# Fitting a nanobody to a YceI-like protein

A protein surface that mixes oily and charged groups sets a binder two tasks: cover the hydrocarbon, and avoid stripping water from polar groups without offering them a new partner. This site, on a lipid/polyisoprenoid-binding YceI-like domain-containing protein from Sphingobacterium, has such a mixture spread across strands, helices and loops.

The binder is a 123-residue nanobody, and each design alters the best one so far, called the parent. All structures and outcomes here come from computation, with no laboratory measurement behind them.

Target sequence: MKTLFITCLALCVSHITLAQEAVNFKLNPEIGKLLRFNMFMKTDIDGPKSVIMDMNMKMEMLPAKKENENFTIENIIKTIKADINAEMMTVSYNSEEESTDETTKMIGEQLSRIINKKISSIVSEKGKTIDVNLPTSFVAQGFDASSFSKMSPTFPDNEVTPGESWESITEVNENPLFSTIEMTSTFLEENDEGYVIDIQGKMLHSSGEEIGTMKGSYTLDKQTHFTVASAIKTTIEVQGSTIISDVEMTVD

Starting nanobody: DVQLVESGGGLVQPGGSLRLSCAASGRTDYNYAMGWFRQAPGKEREFIGAINLSSGYTYYALSEKGRFTISRDNSKNTLYLQMNSLRPEDTAVYYCAAGLLPIVGLPDFYAYWGQGTLVTVSS

The two are predicted to dock like this:
């Protein structure tokens, strides 16, 4: 009787599911370790004009230094492949090949201005972008700080377990379409690839009007919490146009 | 939703100067860029240059060599094209355009167009 009871208790204990661990998300990349990644972007504009643009970029990211709780992150675009399908034209550009027609040359001359240009960002341990130093060539192409603040989710100050959510607000300067991104982030799961963070966001015009949505996921390295993969979709409806952008990033 | 009206075109002698204006109305605060194009008789529409409406940065066609200057009055939603040292080959209809894409000078990226203003450079 006593021996059967002890054996039964041991078997019951062995079937107890382990509680999921809370994670204190903090960026901790290896300083000086160059990361190579691929970024795929599809932009579909439907309105008075219809344009589909597919861009493939090979990029390098370097965590250059840490000062206090902040990281300096350097990004460089190495190659661009762009396929543009518009109502009156089709263009295929490849930065690694010479352009064969005048339209492709004109596109290539504009896109080549952002190749091999260093973008320097200061990011907190909690993934908040503090500063972005964009070269003039990027500003001329319409990039702003918000273009580079989405490389990492913003983390809460507290530990979180899978299923928990948090809110964040990003202010955007010098963007004509929206001034604010309100984000809800959820720690979905730990899997073989890393920690998965789900995001859902609203994009607000300076008037307070919601003009778009953002949704997607980040997969974070379990040790560094650096993004190793992301897939983010934005949808903006403005002035009779629908702009859908799908951006995927994967580390090599 | 956006209306663009060009003005200031006309007859000018070679070597002269002319300033074009583009008055914008409607929901212009959602556009990334405004730009100038021109079309000479029998030719394709040619990009001149554009301004990013958020940053104020201007950029010009690679063939442009500094005779033309784009500026904007932020308070009046008005875009300007200052043209100096005009030549007979500058004779064209000049168009103002507004677009939702910031990065290229292709007509297909501009959703809204003015009716154009004629510039004739002749003695």
């Amino acid at each position: 009787m006593k021996t059967l009871f002890i054996t039964c208790l041991a078997l019951c204990v062995s079937h107890i599911t382990l509680a999921q661990e809370a994670v204190n998300f903090k960026l901790n990349p290896e300083i000086g370790k160059l990361l190579r990644f691929n970024m795929f972007m599809k932009t579909d504009i439907d309105g008075p004009k219809s344009v589909i643009m597919d861009m493939n970029m090979k990029m390098e990211m370097l965590p250059a230094k840490k000062e206090n709780e902040n990281f300096t992150i350097e990004n460089i675009i190495k190659t661009i492949k762009a396929d543009i399908n518009a109502e009156m034209m089709t263009v295929s550009y490849n930065s690694e090949e010479e352009s064969t027609d005048e339209t492709t040359k004109m596109i290539g001359e504009q896109l080549s201005r952002i190749i091999n240009k260093k973008i320097s960002s200061i990011v907190s341990e909690k993934g908040k972008t503090i500063d972005v130093n964009l070269p003039t060539s990027f500003v001329a192409q319409g990039f702003d700080a918000s273009s580079f603040s989405k490389m990492s989710p913003t983390f809460p100050d507290n530990e979180v377990t899978p299923g928990e959510s948090w809110e964040s607000i990003t202010e955007v300067n010098e963007n004509p379409l929206f001034s604010t991104i309100e984000m809800t982030s959820t720690f979905l799961e730990e899997n073989d690839e890393g920690y998965v963070i789900d995001i859902q966001g609203k994009m607000l015009h300076s008037s307070g009007e919601e003009i778009g949505t953002m949704k997607g996921s980040y997969t974070l390295d379990k040790q560094t919490h650096f993004t190793v993969a992301s897939a983010i979709k934005t949808t903006i409806e403005v002035q009779g146009s629908t702009i859908i952008s799908d951006v995927e990033m994967t580390v090599d | 939703d956006v209306q663009l009206v060009e003005s200031g075109g006309g007859l000018v002698q070679p070597g002269g100067s002319l300033r074009l204006s583009c008055a914008a109305s409607g929901r212009t605060d959602y556009n990334y860029a405004m730009g100038w194009f021109r079309q000479a008789p029998g030719k394709e529409r040619e990009f001149i240059g554009a301004i990013n409406l958020s940053s104020g940065y201007t950029y010009y066609a690679l063939s442009e060599k500094g005779r033309f200057t784009i500026s904007r009055d932020n308070s009046k939603n008005t875009l300007y094209l200052q043209m100096n040292s005009l030549r007979p080959e500058d004779t064209a209809v000049y168009y103002c355009a507004a677009g939702l894409l910031p990065i290229v000078g292709l007509p297909d990226f501009y959703a809204y167009w003015g009716q154009g203003t004629l510039v004739t450079v002749s003695s």

Residues are numbered sequentially along each chain, not by an antibody scheme. The nanobody's binding loops are CDR1, CDR2 and CDR3.

## 1. N31I+L101S+I103L

Asn31 in CDR1 grazes the target's Pro176 and Gln239, while Leu101 and Ile103 in CDR3 rest on target Ile45 and Met53, respectively. Does N31I+L101S+I103L send binding up, down or nowhere?

Down, the prediction says. Leu103 still reaches Met53, but Ser101 only brushes Ile45, and binder Val104 loses its backbone hydrogen bond to target Gln110. Either loss could matter, though no single substitution can be blamed.

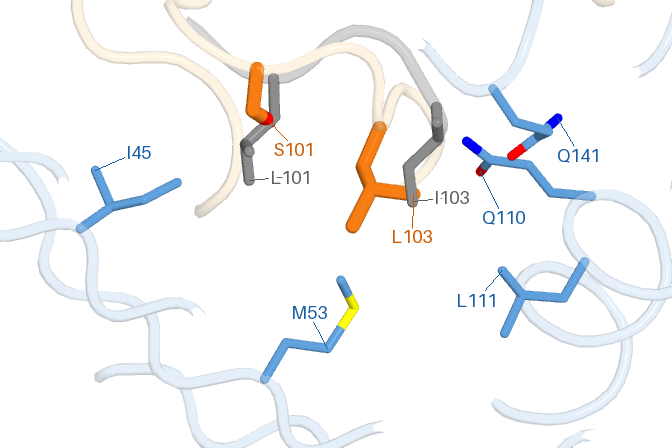
I103L and L101S near target Ile45, Met53 and Gln110, with old side chains in gray, new ones in orange and target residues in blue. The close-ups each come from a single predicted structure, whose polar contacts are dashed; only those that persist from model to model count as bonds in the text.

## 2. V104P+D108I+Y110R

In CDR3, Val104's backbone bonds to target Gln110, Asp108 touches target Ala86 and bonds to the Met88 backbone, and Tyr110 skims target Lys49. Does V104P+D108I+Y110R leave binding unchanged?

No, predicted binding drops sharply. The nanobody cannot be placed reliably, so there are no new contacts to inspect. Proline lacks a backbone NH and isoleucine lacks a polar side chain, so lost hydrogen bonds are a plausible cause.

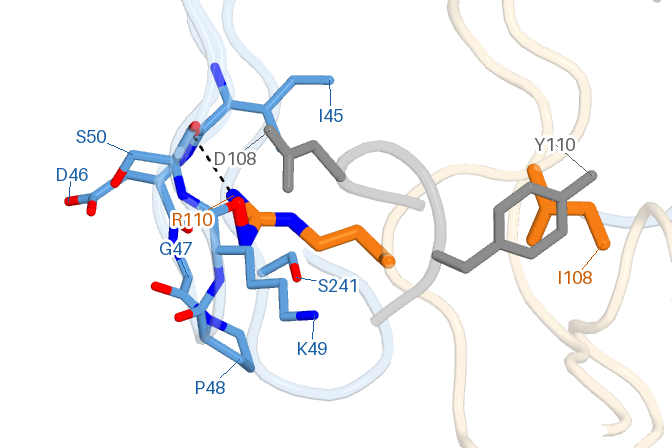
Y110R and D108I with target Pro48, Lys49 and Ser50.

## 3. F109D

Phe109 in CDR3 lies against the target's strand residues Val51 and Ile84. Would you expect F109D to destabilise the complex?

Yes, the complex is predicted to be less stable, and its arrangement becomes uncertain. A carboxylate on this oily patch would probably give up water and get nothing back.

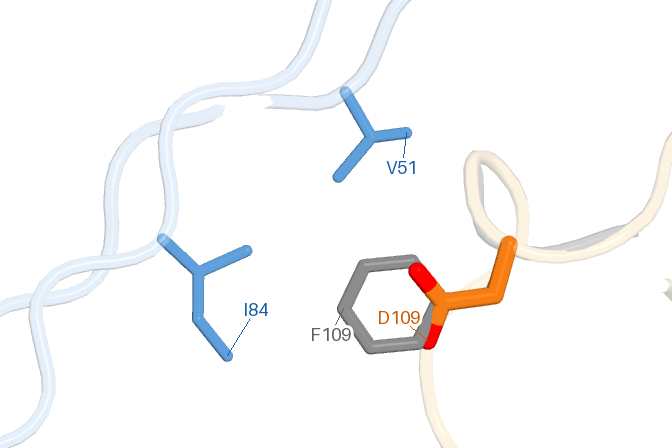
F109D beside target Val51 and Ile84.

## 4. R27K

Arg27 in CDR1 forms a salt bridge with target Glu209, and its backbone bonds to target Gln239. What consequence does R27K have for binding?

Essentially none is predicted, so the parent stays. Lys27 keeps the backbone bond without the salt bridge, suggesting that this charge pair contributes little.

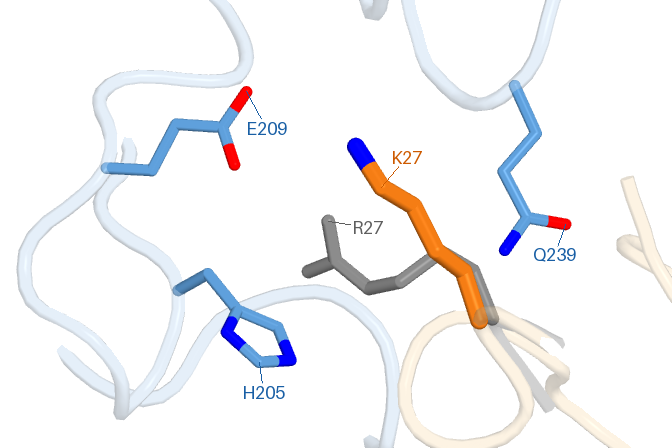
R27K with target His205, Glu209 and Gln239.

## 5. Y30S+S55R+A111I

Tyr30 in CDR1 nestles among target Leu177, His205, Val238 and Gln239 and hydrogen-bonds to Glu209. Ser55 in CDR2 grazes target Val139, and Ala111 in CDR3 meets target Pro48. Is Y30S+S55R+A111I worth synthesizing for tighter binding?

No, it is expected to bind worse. Arg55 gains a salt bridge to target Glu174 and Ile111 stays on Pro48, but Ser30 hardly reaches the ring's former neighbours. Emptying that pocket is the likeliest cost.

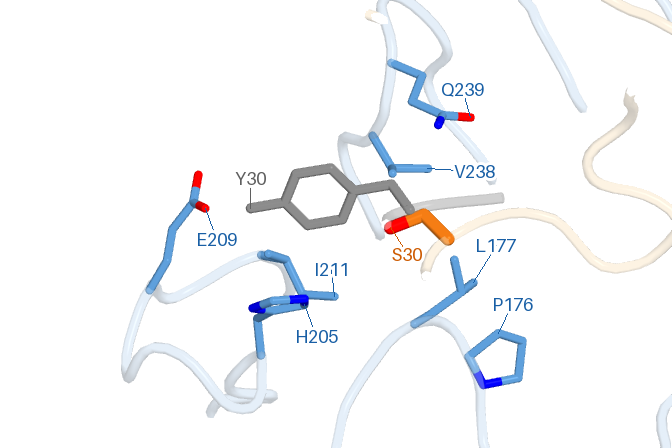
Y30S among target Leu177, His205, Val238 and Gln239.

## 6. N52W+A111Q

Asn52 in CDR2 makes only glancing contact with target Val139 and Gly142, and binder Ala111 sits on target Pro48. Is N52W+A111Q likely to make the nanobody stickier?

Yes, it is predicted to be stickier, and it becomes the parent. Trp52 covers target Ala140 and Gln141 and bonds to the Gln141 backbone, while Gln111 meets target Ile45. The large indole may use surface that asparagine could not reach, although either substitution could be responsible.

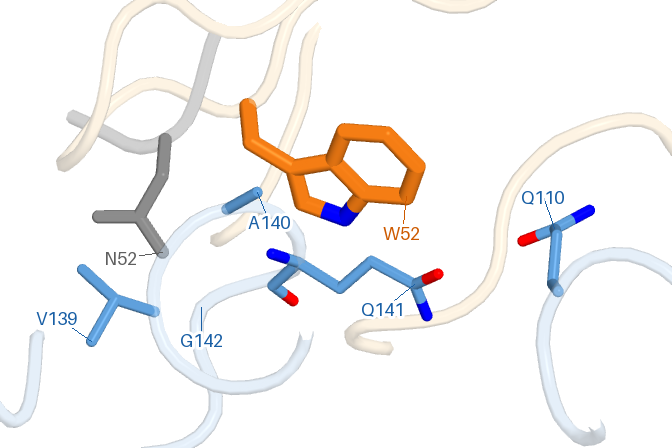
N52W beside target Val139, Ala140, Gln141 and Gly142.

## 7. W52L+F109A

In this parent, Trp52 covers target Ala140 and Gln141, and binder Phe109 contacts target Ile84 and Ile107. Is binding up, down or flat with W52L+F109A?

Flat, as computed, and neither substitution is kept. Leu52 holds on to Gln141, while Ala109 has no lasting contact. Binder Ile103 now reaches Ile84 and may compensate. Losing the ring at 109 seems easier to absorb than adding a charge, though the two were tried in different parents.

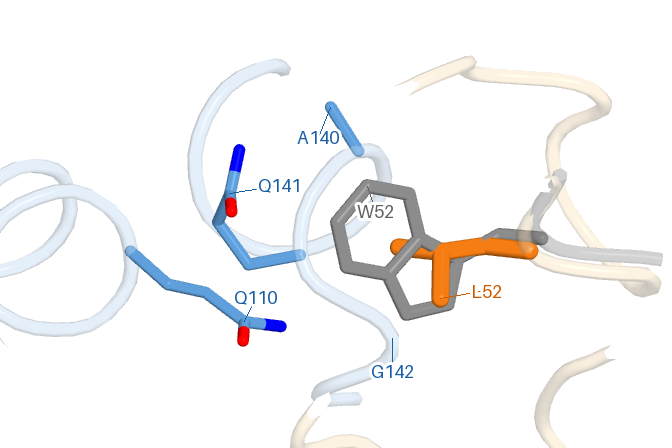
W52L with target Gln110, Ala140 and Gln141.

## 8. Y32N+I103V+D108Y

Tyr32 in CDR1 leans on target Pro176, and binder Ile103 on target Met53 and Leu111. Binder Asp108 now forms a salt bridge with target Lys49 and touches Ala86 and Met89. Does Y32N+I103V+D108Y leave binding unchanged?

No, modelled binding falls steeply, and no dependable structure emerges. Both designs that replace Asp108 fare badly, hinting that a small polar residue suits this spot, but each carries other substitutions.

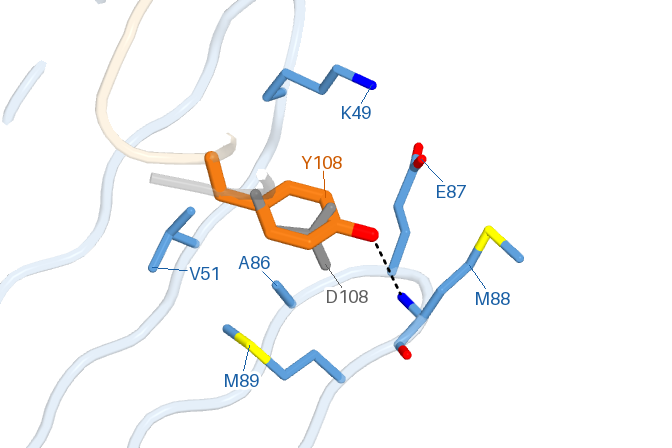
D108Y near target Lys49, Ala86 and Met89.

## 9. D29E+S55N

Asp29 in CDR1 hydrogen-bonds to target His205. Binder Ser55 lies against target Val139 and Ala140, bonding to the latter's backbone. Should D29E+S55N destabilise the complex?

No, predicted stability is about the same, and the parent stands. Glu29 loses the histidine bond, and Asn55 bonds to the Val139 backbone instead. These polar contacts appear to have some latitude.

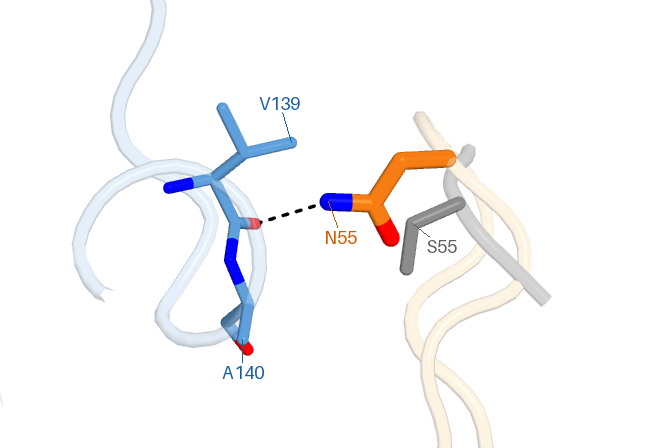
S55N beside target Val139 and Ala140.

## 10. Y30F

Binder Tyr30 still sits among target Leu177, His205, Val238 and Gln239, with a hydrogen bond to Glu209. What does Y30F, which removes only the hydroxyl, do to binding?

Predicted binding becomes stronger, and Phe30 is carried forward. The ring keeps its neighbours and adds target Ile211, while the Glu209 bond disappears. The pocket seems to value the ring itself, and the hydroxyl's bond may not repay the cost of leaving water.

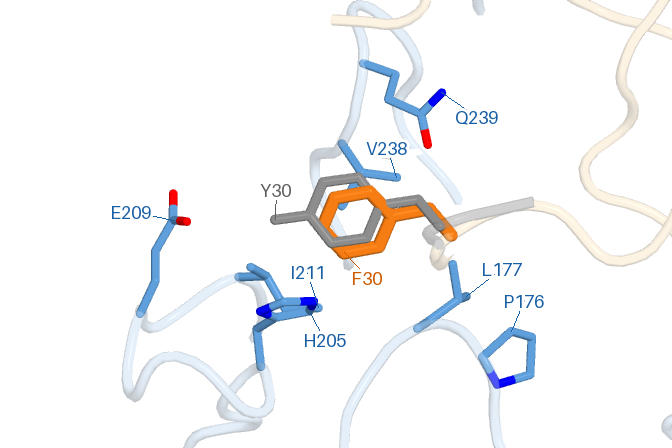
Y30F among target Leu177, His205, Glu209, Ile211 and Val238.

## 11. Y32I+Q111M

Binder Tyr32 rests on target Pro176. Binder Gln111 touches target Ile45 and Lys49 and bonds to the Lys49 backbone. Is Y32I+Q111M worth making if the goal is tighter binding?

Probably not, since computed binding looks unchanged, and the parent remains. Ile32 still meets Pro176, and Met111 trades the hydrogen bond for contact with target Pro48, apparently a fairly even exchange.

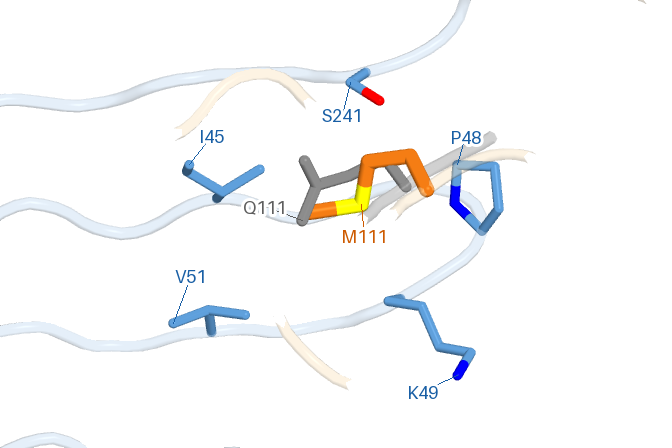
Q111M with target Ile45, Pro48 and Lys49.

## 12. F30Y+W52F+F109L

The binder's Phe30 fills its pocket, its Trp52 touches target Gln110, Ala140 and Gln141, and its Phe109 meets target Ile84 and Ile107. Is F30Y+W52F+F109L likely to be stickier?

No, the prediction is about level, so it is set aside. Tyr30 loses target Ile211, Phe52 keeps Ala140 and Gln141, and Leu109 shifts to target Met89. New contacts from binder Leu106 and Asp108 may offset the expected cost of restoring tyrosine.

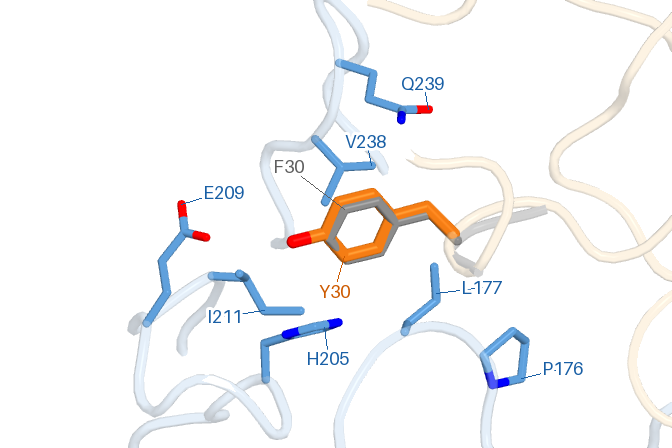
F30Y among target Leu177, His205, Ile211 and Val238.

## 13. Y57S+L101S+I103L

Tyr57 in CDR2 contacts target Ala140. In CDR3, Leu101 lies on target Ile45 and Val51, and Ile103 on target Met53 and Leu111. Up, down or flat: how does Y57S+L101S+I103L affect binding?

Up, by prediction, and all three enter the parent. Ser57 stays on Ala140, Ser101 only skims the target, and Leu103 settles against target Gln110 and Leu111. These contacts do not readily explain the gain. The same CDR3 pair appears in design 1, which lost ground, so the accompanying substitution or the changed parent probably matters.

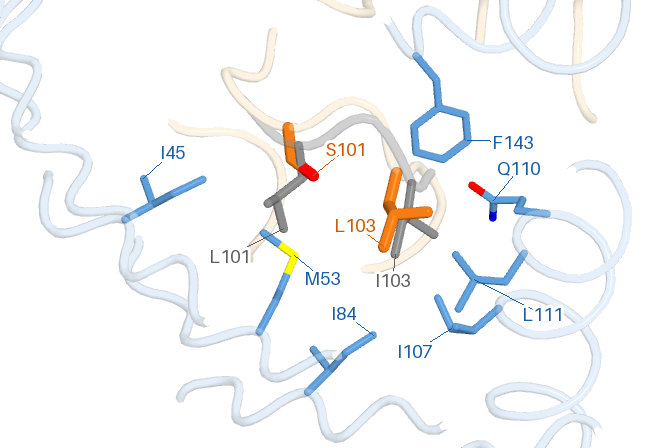
I103L and L101S with target Ile45, Met53, Gln110 and Leu111.

## 14. S57V+Y112R

Binder Ser57 touches target Ala140. Tyr112 in CDR3 lies along target Gln239, bonding to its backbone and to target Ser241. Does S57V+Y112R leave binding unchanged?

Yes, modelled binding is much the same, and the parent is retained. Val57 barely reaches Ala140, and Arg112 keeps only the bond to the Gln239 backbone. The tyrosine's other contacts look dispensable.

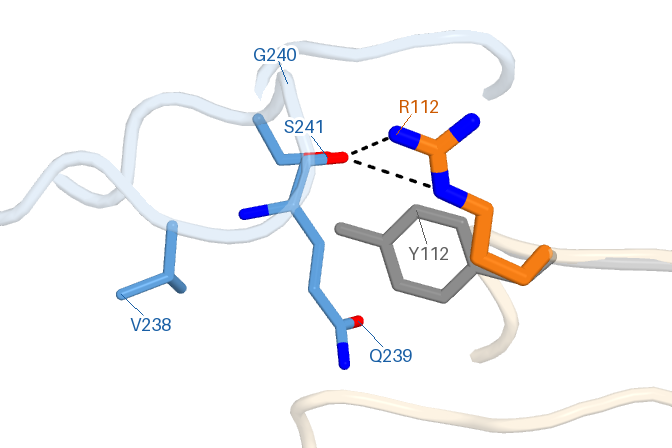
Y112R beside target Gln239 and Ser241.

## 15. Y32V+F109Y

Binder Tyr32 covers target Pro176 and Leu177, while binder Phe109 sits among target Val51, Ile84 and Ile107. Would you expect Y32V+F109Y to destabilise the complex?

Yes, and the predicted loss is large. Val32 no longer reaches Leu177, nor Tyr109 Ile107. Designs with isoleucine at 32, or alanine or leucine at 109, held level, so a hydroxyl in an oily patch is a reasonable suspect. The shorter Val32 may share the blame.

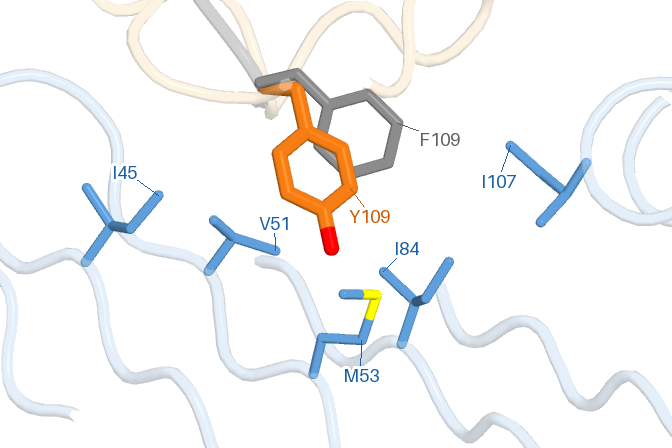
F109Y among target Val51, Ile84 and Ile107.

## 16. V104E

Binder Val104 hydrogen-bonds through its backbone to Gln110 on a target helix. What consequence does V104E have?

Predicted binding becomes far weaker. The backbone bond survives, but binder Leu103 loses contact with Gln110, and binder Ser55 lets go of target Ala140. A longer, charged side chain may be hard to accommodate here, unsettling both CDR3 and CDR2.

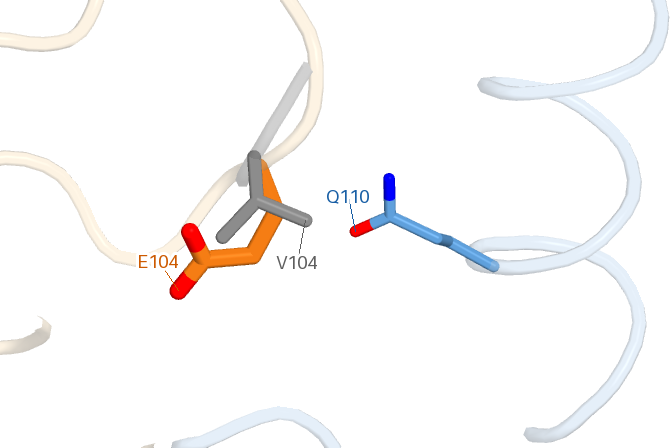
V104E beside target Gln110.

## 17. L106N+Q111Y

Leu106 in CDR3 lies against target Met89 and Met106. Binder Gln111 touches target Ile45 and bonds to the Lys49 backbone. Is L106N+Q111Y worth synthesizing for a tighter grip?

No, it is predicted to bind much worse. Tyr111 spreads over more of the target, including Pro48 and Ser241, but Asn106 loses target Met106. A polar amide probably suits the methionines poorly, though the bulky tyrosine may also disturb its neighbours.

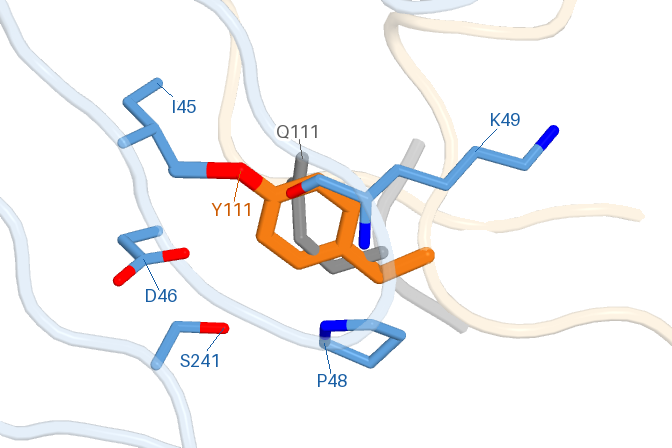
Q111Y with target Ile45, Pro48, Lys49 and Ser241.

## What this target wants

The best overall is design 13, which carries Y30F+N52W+Y57S+L101S+I103L+A111Q and is predicted to bind far better than the starting nanobody.

Final sequence: DVQLVESGGGLVQPGGSLRLSCAASGRTDFNYAMGWFRQAPGKEREFIGAIWLSSGSTYYALSEKGRFTISRDNSKNTLYLQMNSLRPEDTAVYYCAAGLSPLVGLPDFYQYWGQGTLVTVSS

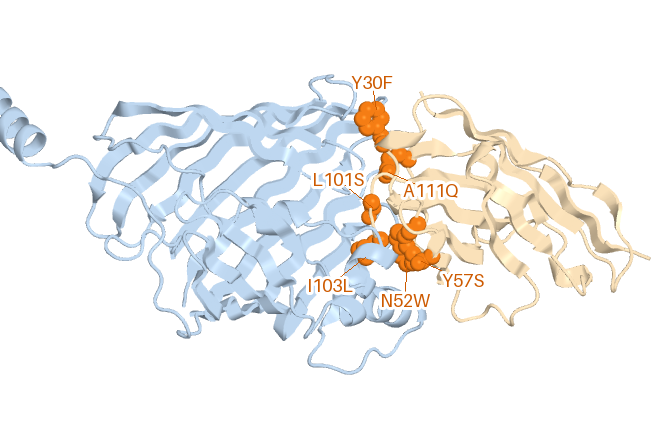
The final complex, with the target in pale blue, the binder in pale orange and side chains that differ from the start as orange spheres.

In CDR1, the predictions favor an aromatic ring at position 30, set against target Leu177, His205, Ile211 and Val238. Phenylalanine there is the only gain traced to a single substitution. In CDR2 they lean toward a sizeable hydrophobic residue at 52, beside target Gln141. The best design has tryptophan, though designs with leucine or phenylalanine keep pace.

In CDR3, the predictions favor nonpolar side chains: leucine or isoleucine at 103, valine at 104 by target Gln110, leucine at 106 against the target's methionines, and a hydrocarbon at 109 facing target Val51 and Ile84. Aspartate at 108 looks worth keeping, although it is never tested alone. Binder positions 27, 29, 55, 57, 111 and 112 appear more forgiving.

The clearest thing to avoid, by these predictions, is negative charge at binder position 104 or 109. Combined substitutions also cast suspicion on serine at 30, asparagine or valine at 32, proline at 104, asparagine at 106 and tyrosine at 109. Overall, the modelled interface tolerates losing a salt bridge or a side-chain hydrogen bond more readily than it tolerates polar groups at its main oily contacts.